# A helical minibinder against a yippee-like protein

The starting design was a 66-residue minibinder whose three helices lay against a surface of Protein yippee-like made mostly of loops. All structures and binding effects described here were computed, and none was measured.

Target sequence: MGRLFVLTLEGKIYSCKHCGTHLALSENIVSKSFHCKHGKAYLFSKVVNVTSGEIENRMMMTGMHTVADIFCVCCGSIVGWKYETAHEKSQKYKEGKSVLERFKITGPDGSHYWASHDTHVAGSDADDV

Starting binder: GGPGGGAYARYRRRRRRQVRRYIRMAQESLRETRADPEMQHNEYYALNVYMWRLTIRQLREELRQL

The two are predicted to dock like this:
């Protein structure tokens, strides 16, 4: 059971910006309108080729959640977080889904996100808006 | 004011500013979702629109109580 399984995806792929490992498909985007400290983040219904860090409580714009940071399995770069639980009933749709920080990934057309340009919300220390 | 009154007033003012900011962010998120052709054809489109509208409504209600 010791083999590292790295999946190769087909379609419109989001990849780790550092090493190019495939992380998610565009078809699995739930929302493009989430935020992290560094700008935009995308919520995906499925993310592959990541490992999880420790589960921790995190207060977000929409209330208390428990989450774990997620890391690219190939290079170890932190790429986002996974929702374990949401305390608010209206937020439970996030459970089991993962956020990828747009600044940490390359889109299917090779595009890079310019985190500090025009969508960075200064003064928002939120969260998953 | 009364015991704790000054601290609560400062909290209320800060929270009102934060809530107004969150409303603007959620409104932008809703606009971006509606304008994005990829999201318009996404199976989660209706969920996204519903959740942002709900978030805005909840934030506005909190603002009224502050």
């Amino acid at each position: 059971m010791g083999r590292l399984f790295v999946l190769t995806l087909e379609g419109k792929i989001y990849s780790c910006k550092h090493c190019g490992t495939h992380l998610a498909l565009s078809e699995n985007i739930v929302s493009k309108s989430f935020h992290c400290k560094h700008g935009k983040a995308y919520l995906f219904s499925k993310v592959v080729n990541v490992t999880s860090g420790e589960i921790e409580n995190r207060m977000m714009m929409t209330g208390m959640h428990t989450v774990a940071d997620i890391f690219c399995v190939c290079c170890g770069s932190i790429v986002g977080w996974k929702y374990e639980t949401a305390h608010e009933k209206s937020q439970k749709y996030k459970e089991g889904k993962s956020v990828l920080e747009r600044f940490k990934i390359t889109g299917p057309d090779g595009s890079h996100y310019w985190a500090s340009h025009d969508t960075h919300v200064a003064g928002s220390d939120a969260d998953d808006v | 004011g009364g015991p704790g009154g000054g601290a609560y007033a400062r909290y209320r003012r800060r929270r009102r500013r934060q809530v107004r900011r969150y409303i603007r962010m959620a409104q932008e998120s809703l606009r971006e979702t509606r304008a994005d052709p990829e999201m318009q054809h996404n199976e989660y489109y209706a969920l996204n629109v519903y959740m942002w509208r709900l978030t805005i409504r909840q934030l506005r209600e909190e603002l009224r109580q502050l």

The binder's first helix ran past target Met61, His35, Ser33 and Lys40, while its second helix and the preceding loop offered acidic side chains to target Lys32. The next loop rested near target Val30, and the third helix reached target Phe34, Ser90 and Tyr93. Each trial was made on the reference, the best design up to that point, and compared with it.

## The first helix and the loop beside target Val30

Trial 1 changed binder tyrosine 22, which lay against target Met61 from the first helix, to asparagine. The mutation compromised predicted affinity and was dropped. Asn22 still touched Met61, but binder Met25 and Trp52 lost contact with target Val129. A small polar amide probably covered the methionine less well than an aromatic ring.

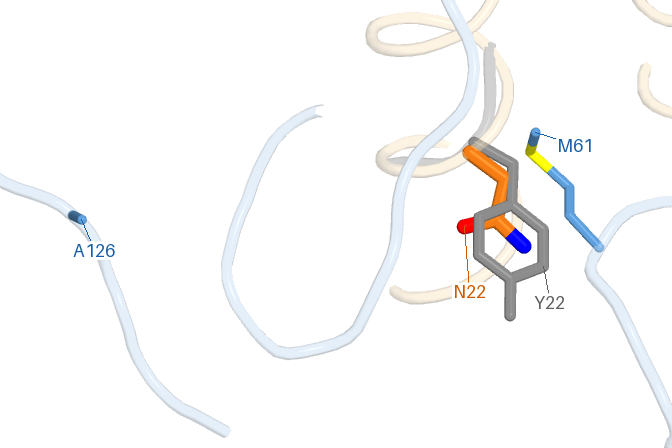
Tyrosine 22 to asparagine, with the old side chain in gray, the new one in orange, and target Met61 and Ala126 in blue. In every panel, a dashed line is a polar contact in that particular model; some don't hold up in repeat predictions, and the text doesn't count them.

Trial 2 took binder tyrosine 44, a loop residue resting on target Val30 and Ser45, to arginine. The modeled complex suggested much looser binding, so the reference stood. The variant could not be placed reliably, leaving no contacts to interpret. A flexible, charged chain may have been a poor substitute for a flat ring against valine.

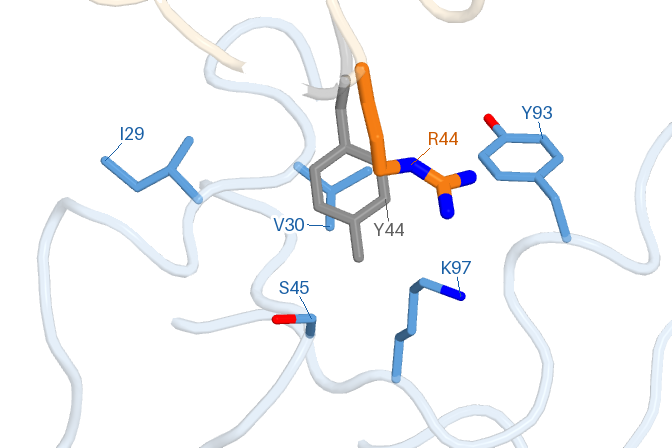
Tyrosine 44 to arginine, laid onto the earlier design's pose, near target Val30, Ser45 and Lys97.

In trial 3, binder asparagine 48 went to tyrosine. From the third helix, the asparagine had hydrogen-bonded to target Ser31 and the backbone of target Val30. Predicted binding after the change was sharply reduced, and asparagine stayed. No dependable pose emerged; presumably the bulky ring could neither fit the space nor reproduce the amide's bonds.

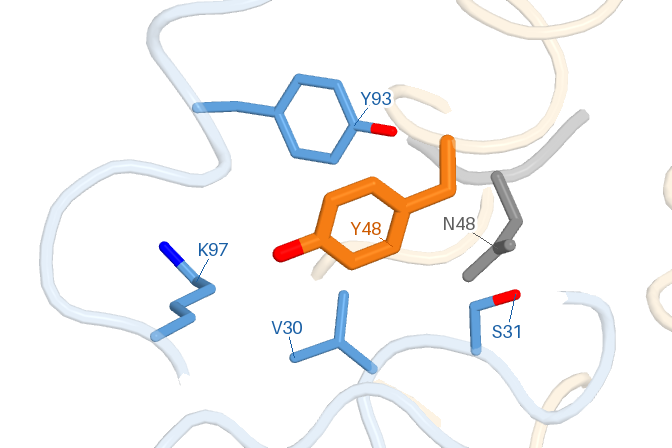
Asparagine 48 to tyrosine, with target Val30, Ser31 and Tyr93.

Trial 4 returned to the contact with target Val30 and Ser45, changing binder tyrosine 44 to isoleucine. The mutation severely compromised predicted affinity and was discarded. The binder's placement was again uncertain. Hydrophobicity alone seemed insufficient here, perhaps because a short, branched side chain lacks the reach and broad face of a ring.

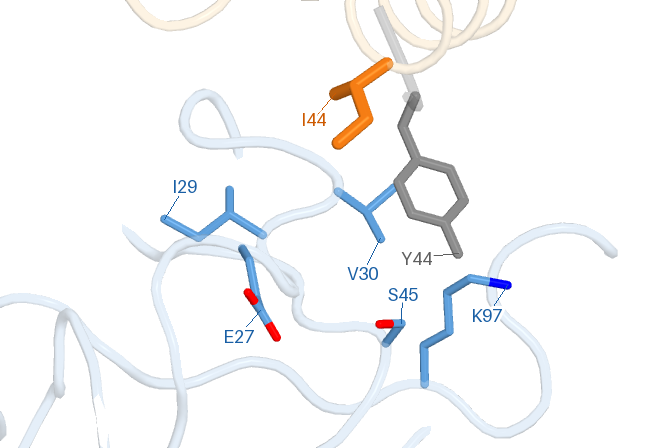
Tyrosine 44 to isoleucine, with target Ile29, Val30 and Ser45.

## The helices facing target Ser33, Met61 and Tyr93

Trial 5 combined binder glutamate 32 to alanine with methionine 51 to tyrosine. Glu32, on the first helix, had formed a salt bridge with target Lys40, and Met51, on the third, had leaned on target Ser90 and Tyr93. The model suggested that the pair greatly loosened binding, and neither was kept. Ala32 made no lasting contact, Tyr51 met target Gln91 and Tyr93, and binder Met25 and Trp52 lost target Val129. The missing charge pair, the stiffer side chain at 51, or both could have been responsible.

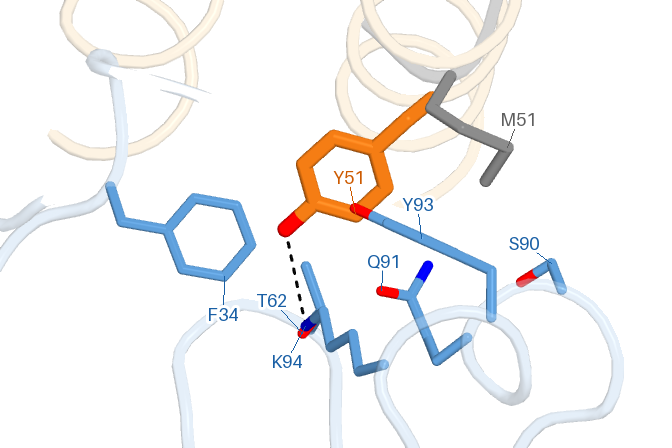
Methionine 51 to tyrosine, with target Ser90, Gln91 and Tyr93.

Trial 6 changed binder serine 29, a first-helix residue hydrogen-bonded to the backbone of target Ser33, to leucine. Computed binding afterward was much reduced, so serine remained. Leu29 touched target Ser33 and His35, but its side chain could not hydrogen-bond. It probably covered a polar backbone group while depriving it of a partner.

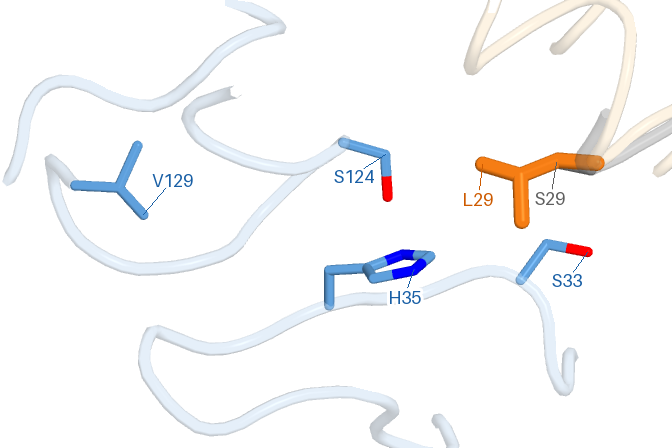
Serine 29 to leucine, with target Ser33 and His35.

Trial 7 paired binder glutamate 32 to lysine with methionine 51 to leucine, altering the salt bridge to target Lys40 and the contact with target Ser90 and Tyr93. The mutations badly compromised predicted affinity and were dropped. There was no trustworthy pose to inspect. Repulsion between the new lysine and target Lys40 was plausible, though the leucine's share could not be separated.

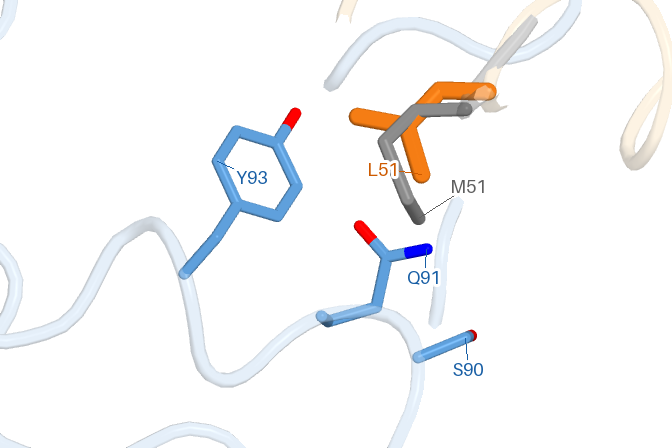
Methionine 51 to leucine, with target Ser90, Gln91 and Tyr93.

Trial 8 changed tyrosine 22 to tryptophan and alanine 35 to serine, both on the binder's first helix. The tyrosine had lain on target Met61, whereas the alanine had no persistent partner. The modeled complex suggested tighter binding, and the double mutant became the reference. Trp22 touched target Met61 and Val129, and binder Leu59 gained Met61, although binder Trp52 lost Val129. Since Ser35 also lacked a steady partner, the larger ring was the likelier cause, but neither mutation was tested alone.

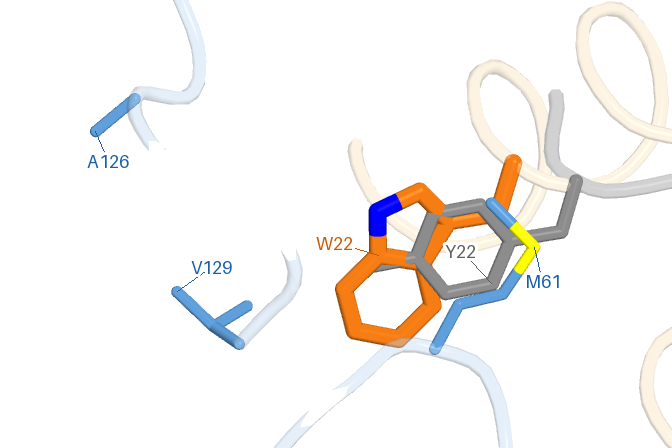
Tyrosine 22 to tryptophan, with target Met61, Ala126 and Val129.

## Along the target loop from Val30 to His35

Trial 9 joined binder serine 29 to arginine with tyrosine 44 to leucine. The serine had hydrogen-bonded to target Ser33, and the tyrosine had covered target Val30. Predicted binding after these changes fell steeply, and both were rejected. The model found no convincing arrangement. Crowding at the serine's site and loss of the ring were each plausible causes, consistent with the earlier single mutations.

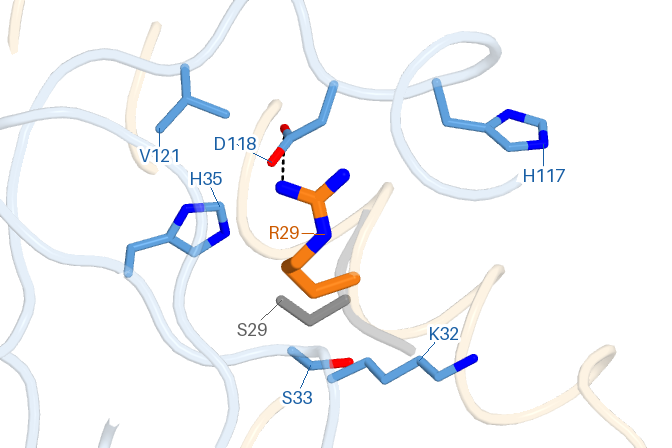
Serine 29 to arginine, with target Lys32, Ser33 and His35.

Trial 10 changed binder methionine 39, which lay along target Lys32 from the second helix, to glutamine. The mutation boosted predicted affinity and was carried forward. Gln39 preserved that contact and added hydrogen bonds to the Lys32 backbone and target Ser33, while binder Met51 gained target Phe34. In exchange, binder Asp36 lost its salt bridge to Lys32, binder Asn48 its bond to target Ser31, and the backbone of binder Ser29 its bond to Ser33. A side chain of similar length with a polar tip apparently suited this loop well enough to outweigh those losses.

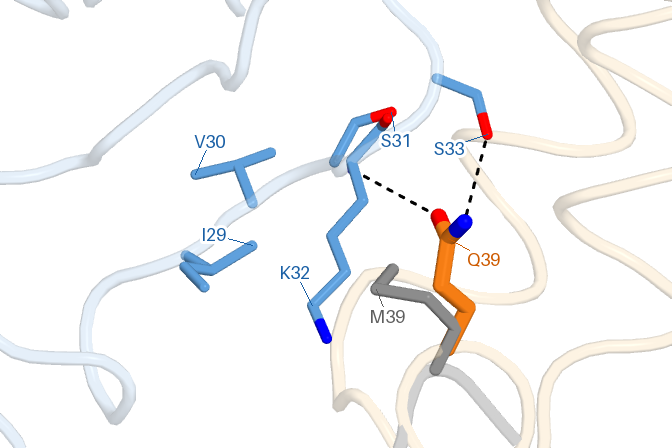
Methionine 39 to glutamine, with target Ser31, Lys32 and Ser33.

Trial 11 took binder alanine 26 to lysine on the first helix and leucine 54 to phenylalanine on the third. The old residues had only grazed target Met61 and Ser90, respectively. Modeling suggested far looser binding, and the reference was retained. Without a reliable pose, contacts could not explain the result, although either larger side chain may have lacked room.

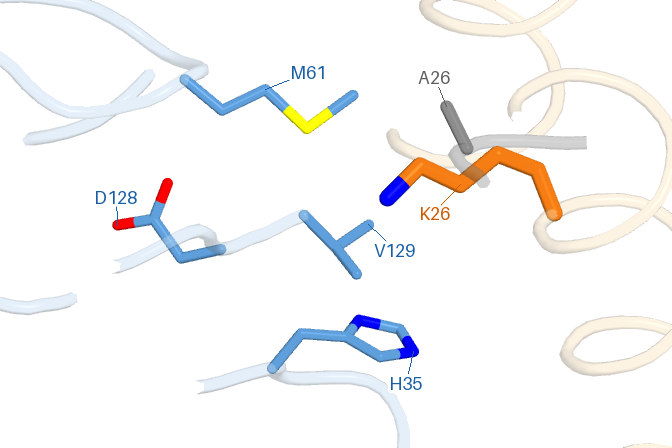
Alanine 26 to lysine, with target His35, Met61 and Asp128.

Trial 12 tested binder glutamate 32 to lysine alone. In this reference the glutamate hydrogen-bonded to target Ser33. Binding after the charge reversal was predicted to be much weaker, and glutamate stayed. The binder had no well-defined position. The mutation probably removed a hydrogen-bond acceptor while bringing positive charge near target Lys32 and Lys40.

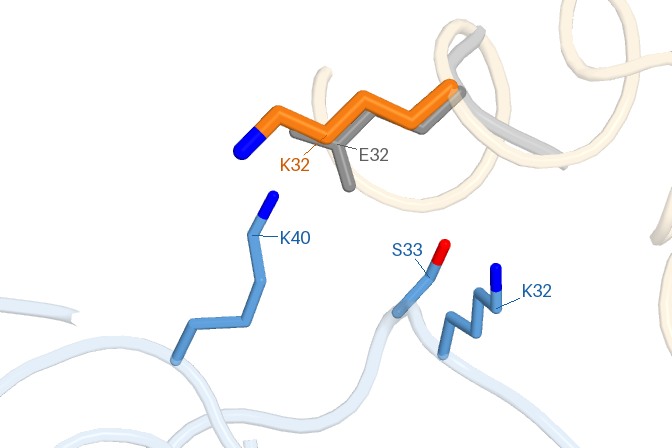
Glutamate 32 to lysine, laid onto the earlier design's pose, near target Lys32, Ser33 and Lys40.

Trial 13 changed binder tyrosine 44, then touching target Val30 and Lys97, to tryptophan. The mutation left predicted affinity about the same and was not adopted. Trp44 met the same partners. Set beside arginine and isoleucine, this suggested that the position needed an aromatic face, with the tyrosine hydroxyl dispensable.

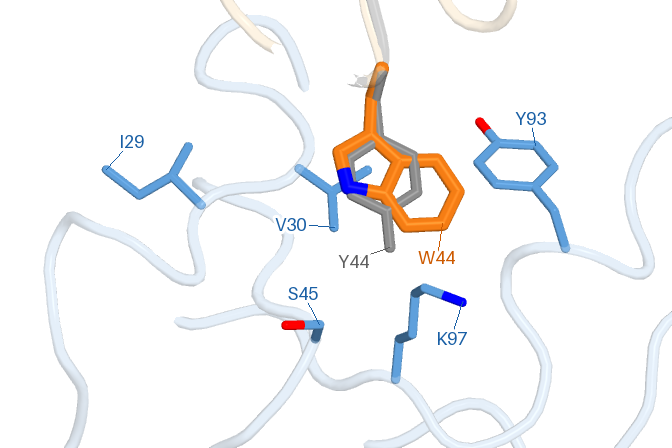
Tyrosine 44 to tryptophan, with target Val30, Tyr93 and Lys97.

## The target helix at Ser90 and the first helix's charged residues

In trial 14, binder leucine 47, on the third helix against target Tyr93, went to phenylalanine. The modeled complex suggested essentially unchanged binding, so leucine remained. Phe47 still touched Tyr93, but the pose shifted: binder Met51 traded target Phe34 for Ser90, and binder Glu38 and Trp52 settled against target Lys32 and Ser33, respectively. Either hydrophobic side chain seemed adequate against the tyrosine ring.

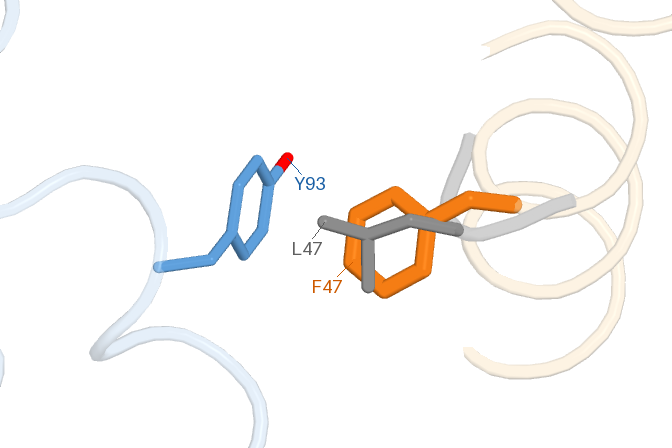
Leucine 47 to phenylalanine, with target Tyr93.

Trial 15 changed binder glutamate 32, the hydrogen-bond partner of target Ser33, to arginine. Predicted binding afterward was greatly reduced, and the mutation was discarded. The binder moved, and Arg32 found no stable partner. As with lysine, a positive charge appeared ill-suited to a patch bearing lysines of its own.

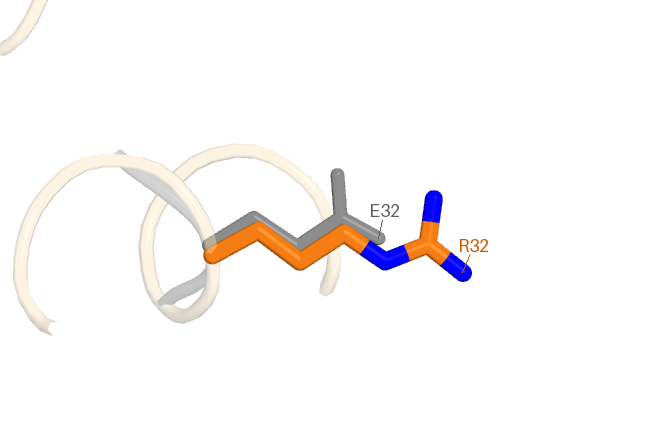
Glutamate 32 to arginine, with the old binder laid onto the new pose and no target residue near enough to draw.

Trial 16 took binder arginine 21, a first-helix residue then without a consistent target contact, to glutamine. The mutation spared predicted affinity without clearly improving it, and the reference stood. Gln21 only brushed target Asp125, so the position probably contributed little in this pose.

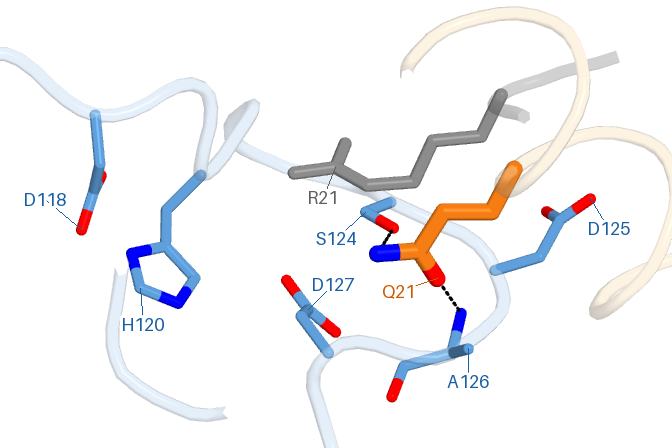
Arginine 21 to glutamine, with target Ser124, Asp125 and Asp127.

Trial 17 combined binder tryptophan 22 to asparagine with methionine 51 to tyrosine. The tryptophan had covered target Met61, and the methionine had touched target Phe34 and Tyr93. The model suggested much looser binding, and neither was kept. Asn22 retained Met61, Tyr51 met target Ser90 and Tyr93, and binder Leu54 gained Ser90, while binder Ser29 lost a hydrogen bond to target His35. Poorer hydrophobic cover of Met61 or Phe34 could have accounted for the loss.

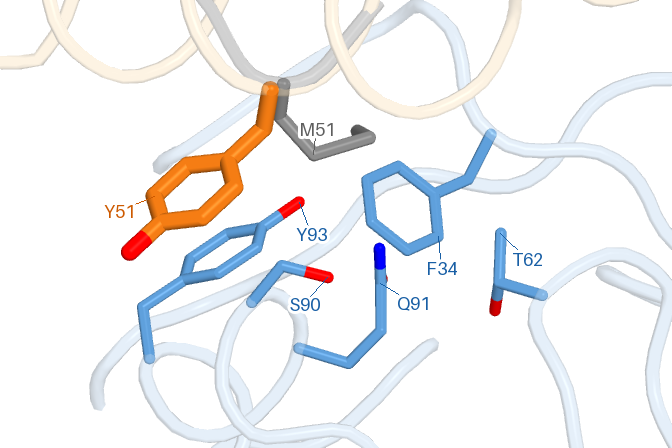
Methionine 51 to tyrosine, with target Phe34, Ser90 and Tyr93.

Trial 18 changed binder leucine 54, which scarcely reached target Ser90, to aspartate. Predicted binding after this change was improved, and the variant became the reference. Asp54 sat against Ser90 and hydrogen-bonded to it. Binder Tyr50 also reached Ser90, while target Tyr93 gained a contact from binder Tyr44 and a hydrogen bond from binder Asn48. Giving the serine a short polar partner probably helped seat the third helix.

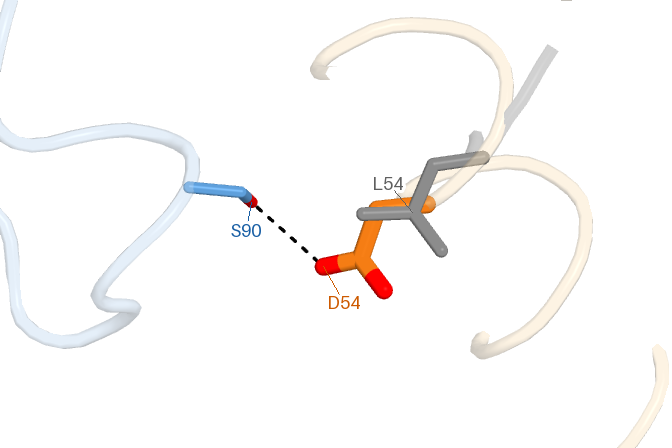
Leucine 54 to aspartate, with target Ser90.

Trial 19 paired binder arginine 21 to tyrosine with methionine 51 to histidine. By then Arg21 formed a salt bridge with target Asp128, and Met51 lay among target Phe34, Gln91 and Tyr93. The mutations compromised predicted affinity and were dropped. Tyr21 touched target Ala122 instead, and His51 kept only Tyr93, adding a hydrogen bond to it. Binder Tyr44 lost target Tyr93 and Lys97, and binder Met25 its backbone bond to target His35. These losses, with that of the salt bridge, apparently outweighed new contacts from binder Glu38 and Asn42, though neither mutation could be singled out.

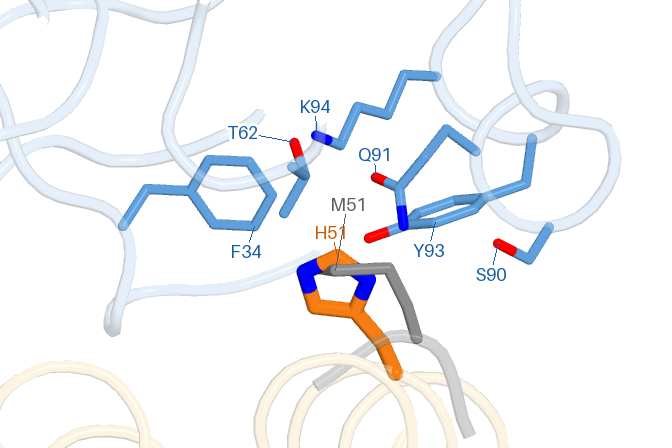
Methionine 51 to histidine, with target Phe34, Gln91 and Tyr93.

## The whole interface

The best design came from trial 18 and was predicted to bind far better than the start. It carried tyrosine 22 to tryptophan, alanine 35 to serine, methionine 39 to glutamine and leucine 54 to aspartate.

Final binder: GGPGGGAYARYRRRRRRQVRRWIRMAQESLRETRSDPEQQHNEYYALNVYMWRDTIRQLREELRQL

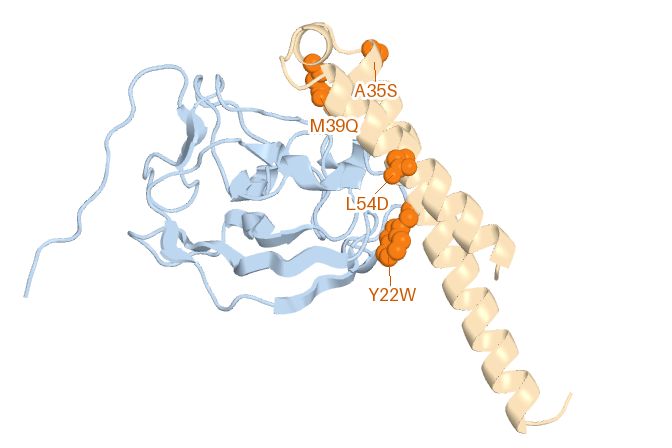
The final complex, with the target in pale blue, the binder in pale orange, and side chains that differ from the start as orange spheres.

The predictions favored a binder with aromatic rings at position 22, over target Met60 and Met61, and at 44, against target Val30, Tyr93 and Lys97. Leucine or phenylalanine served at 47. Methionine remained the safest choice at 51, although its replacements were only tried alongside other mutations.

Against the target's polar groups, they favored well-fitted hydrogen-bonding side chains: binder Ser29, Gln39 and Asn48 along the target loop from Val30 to His35, binder Glu32 toward target Ser33 and Lys40, and binder Asp54 at target Ser90. They argued against positive charge at binder position 32, bulk at 29 or 48, a small polar residue at 22, and loss of the ring at 44.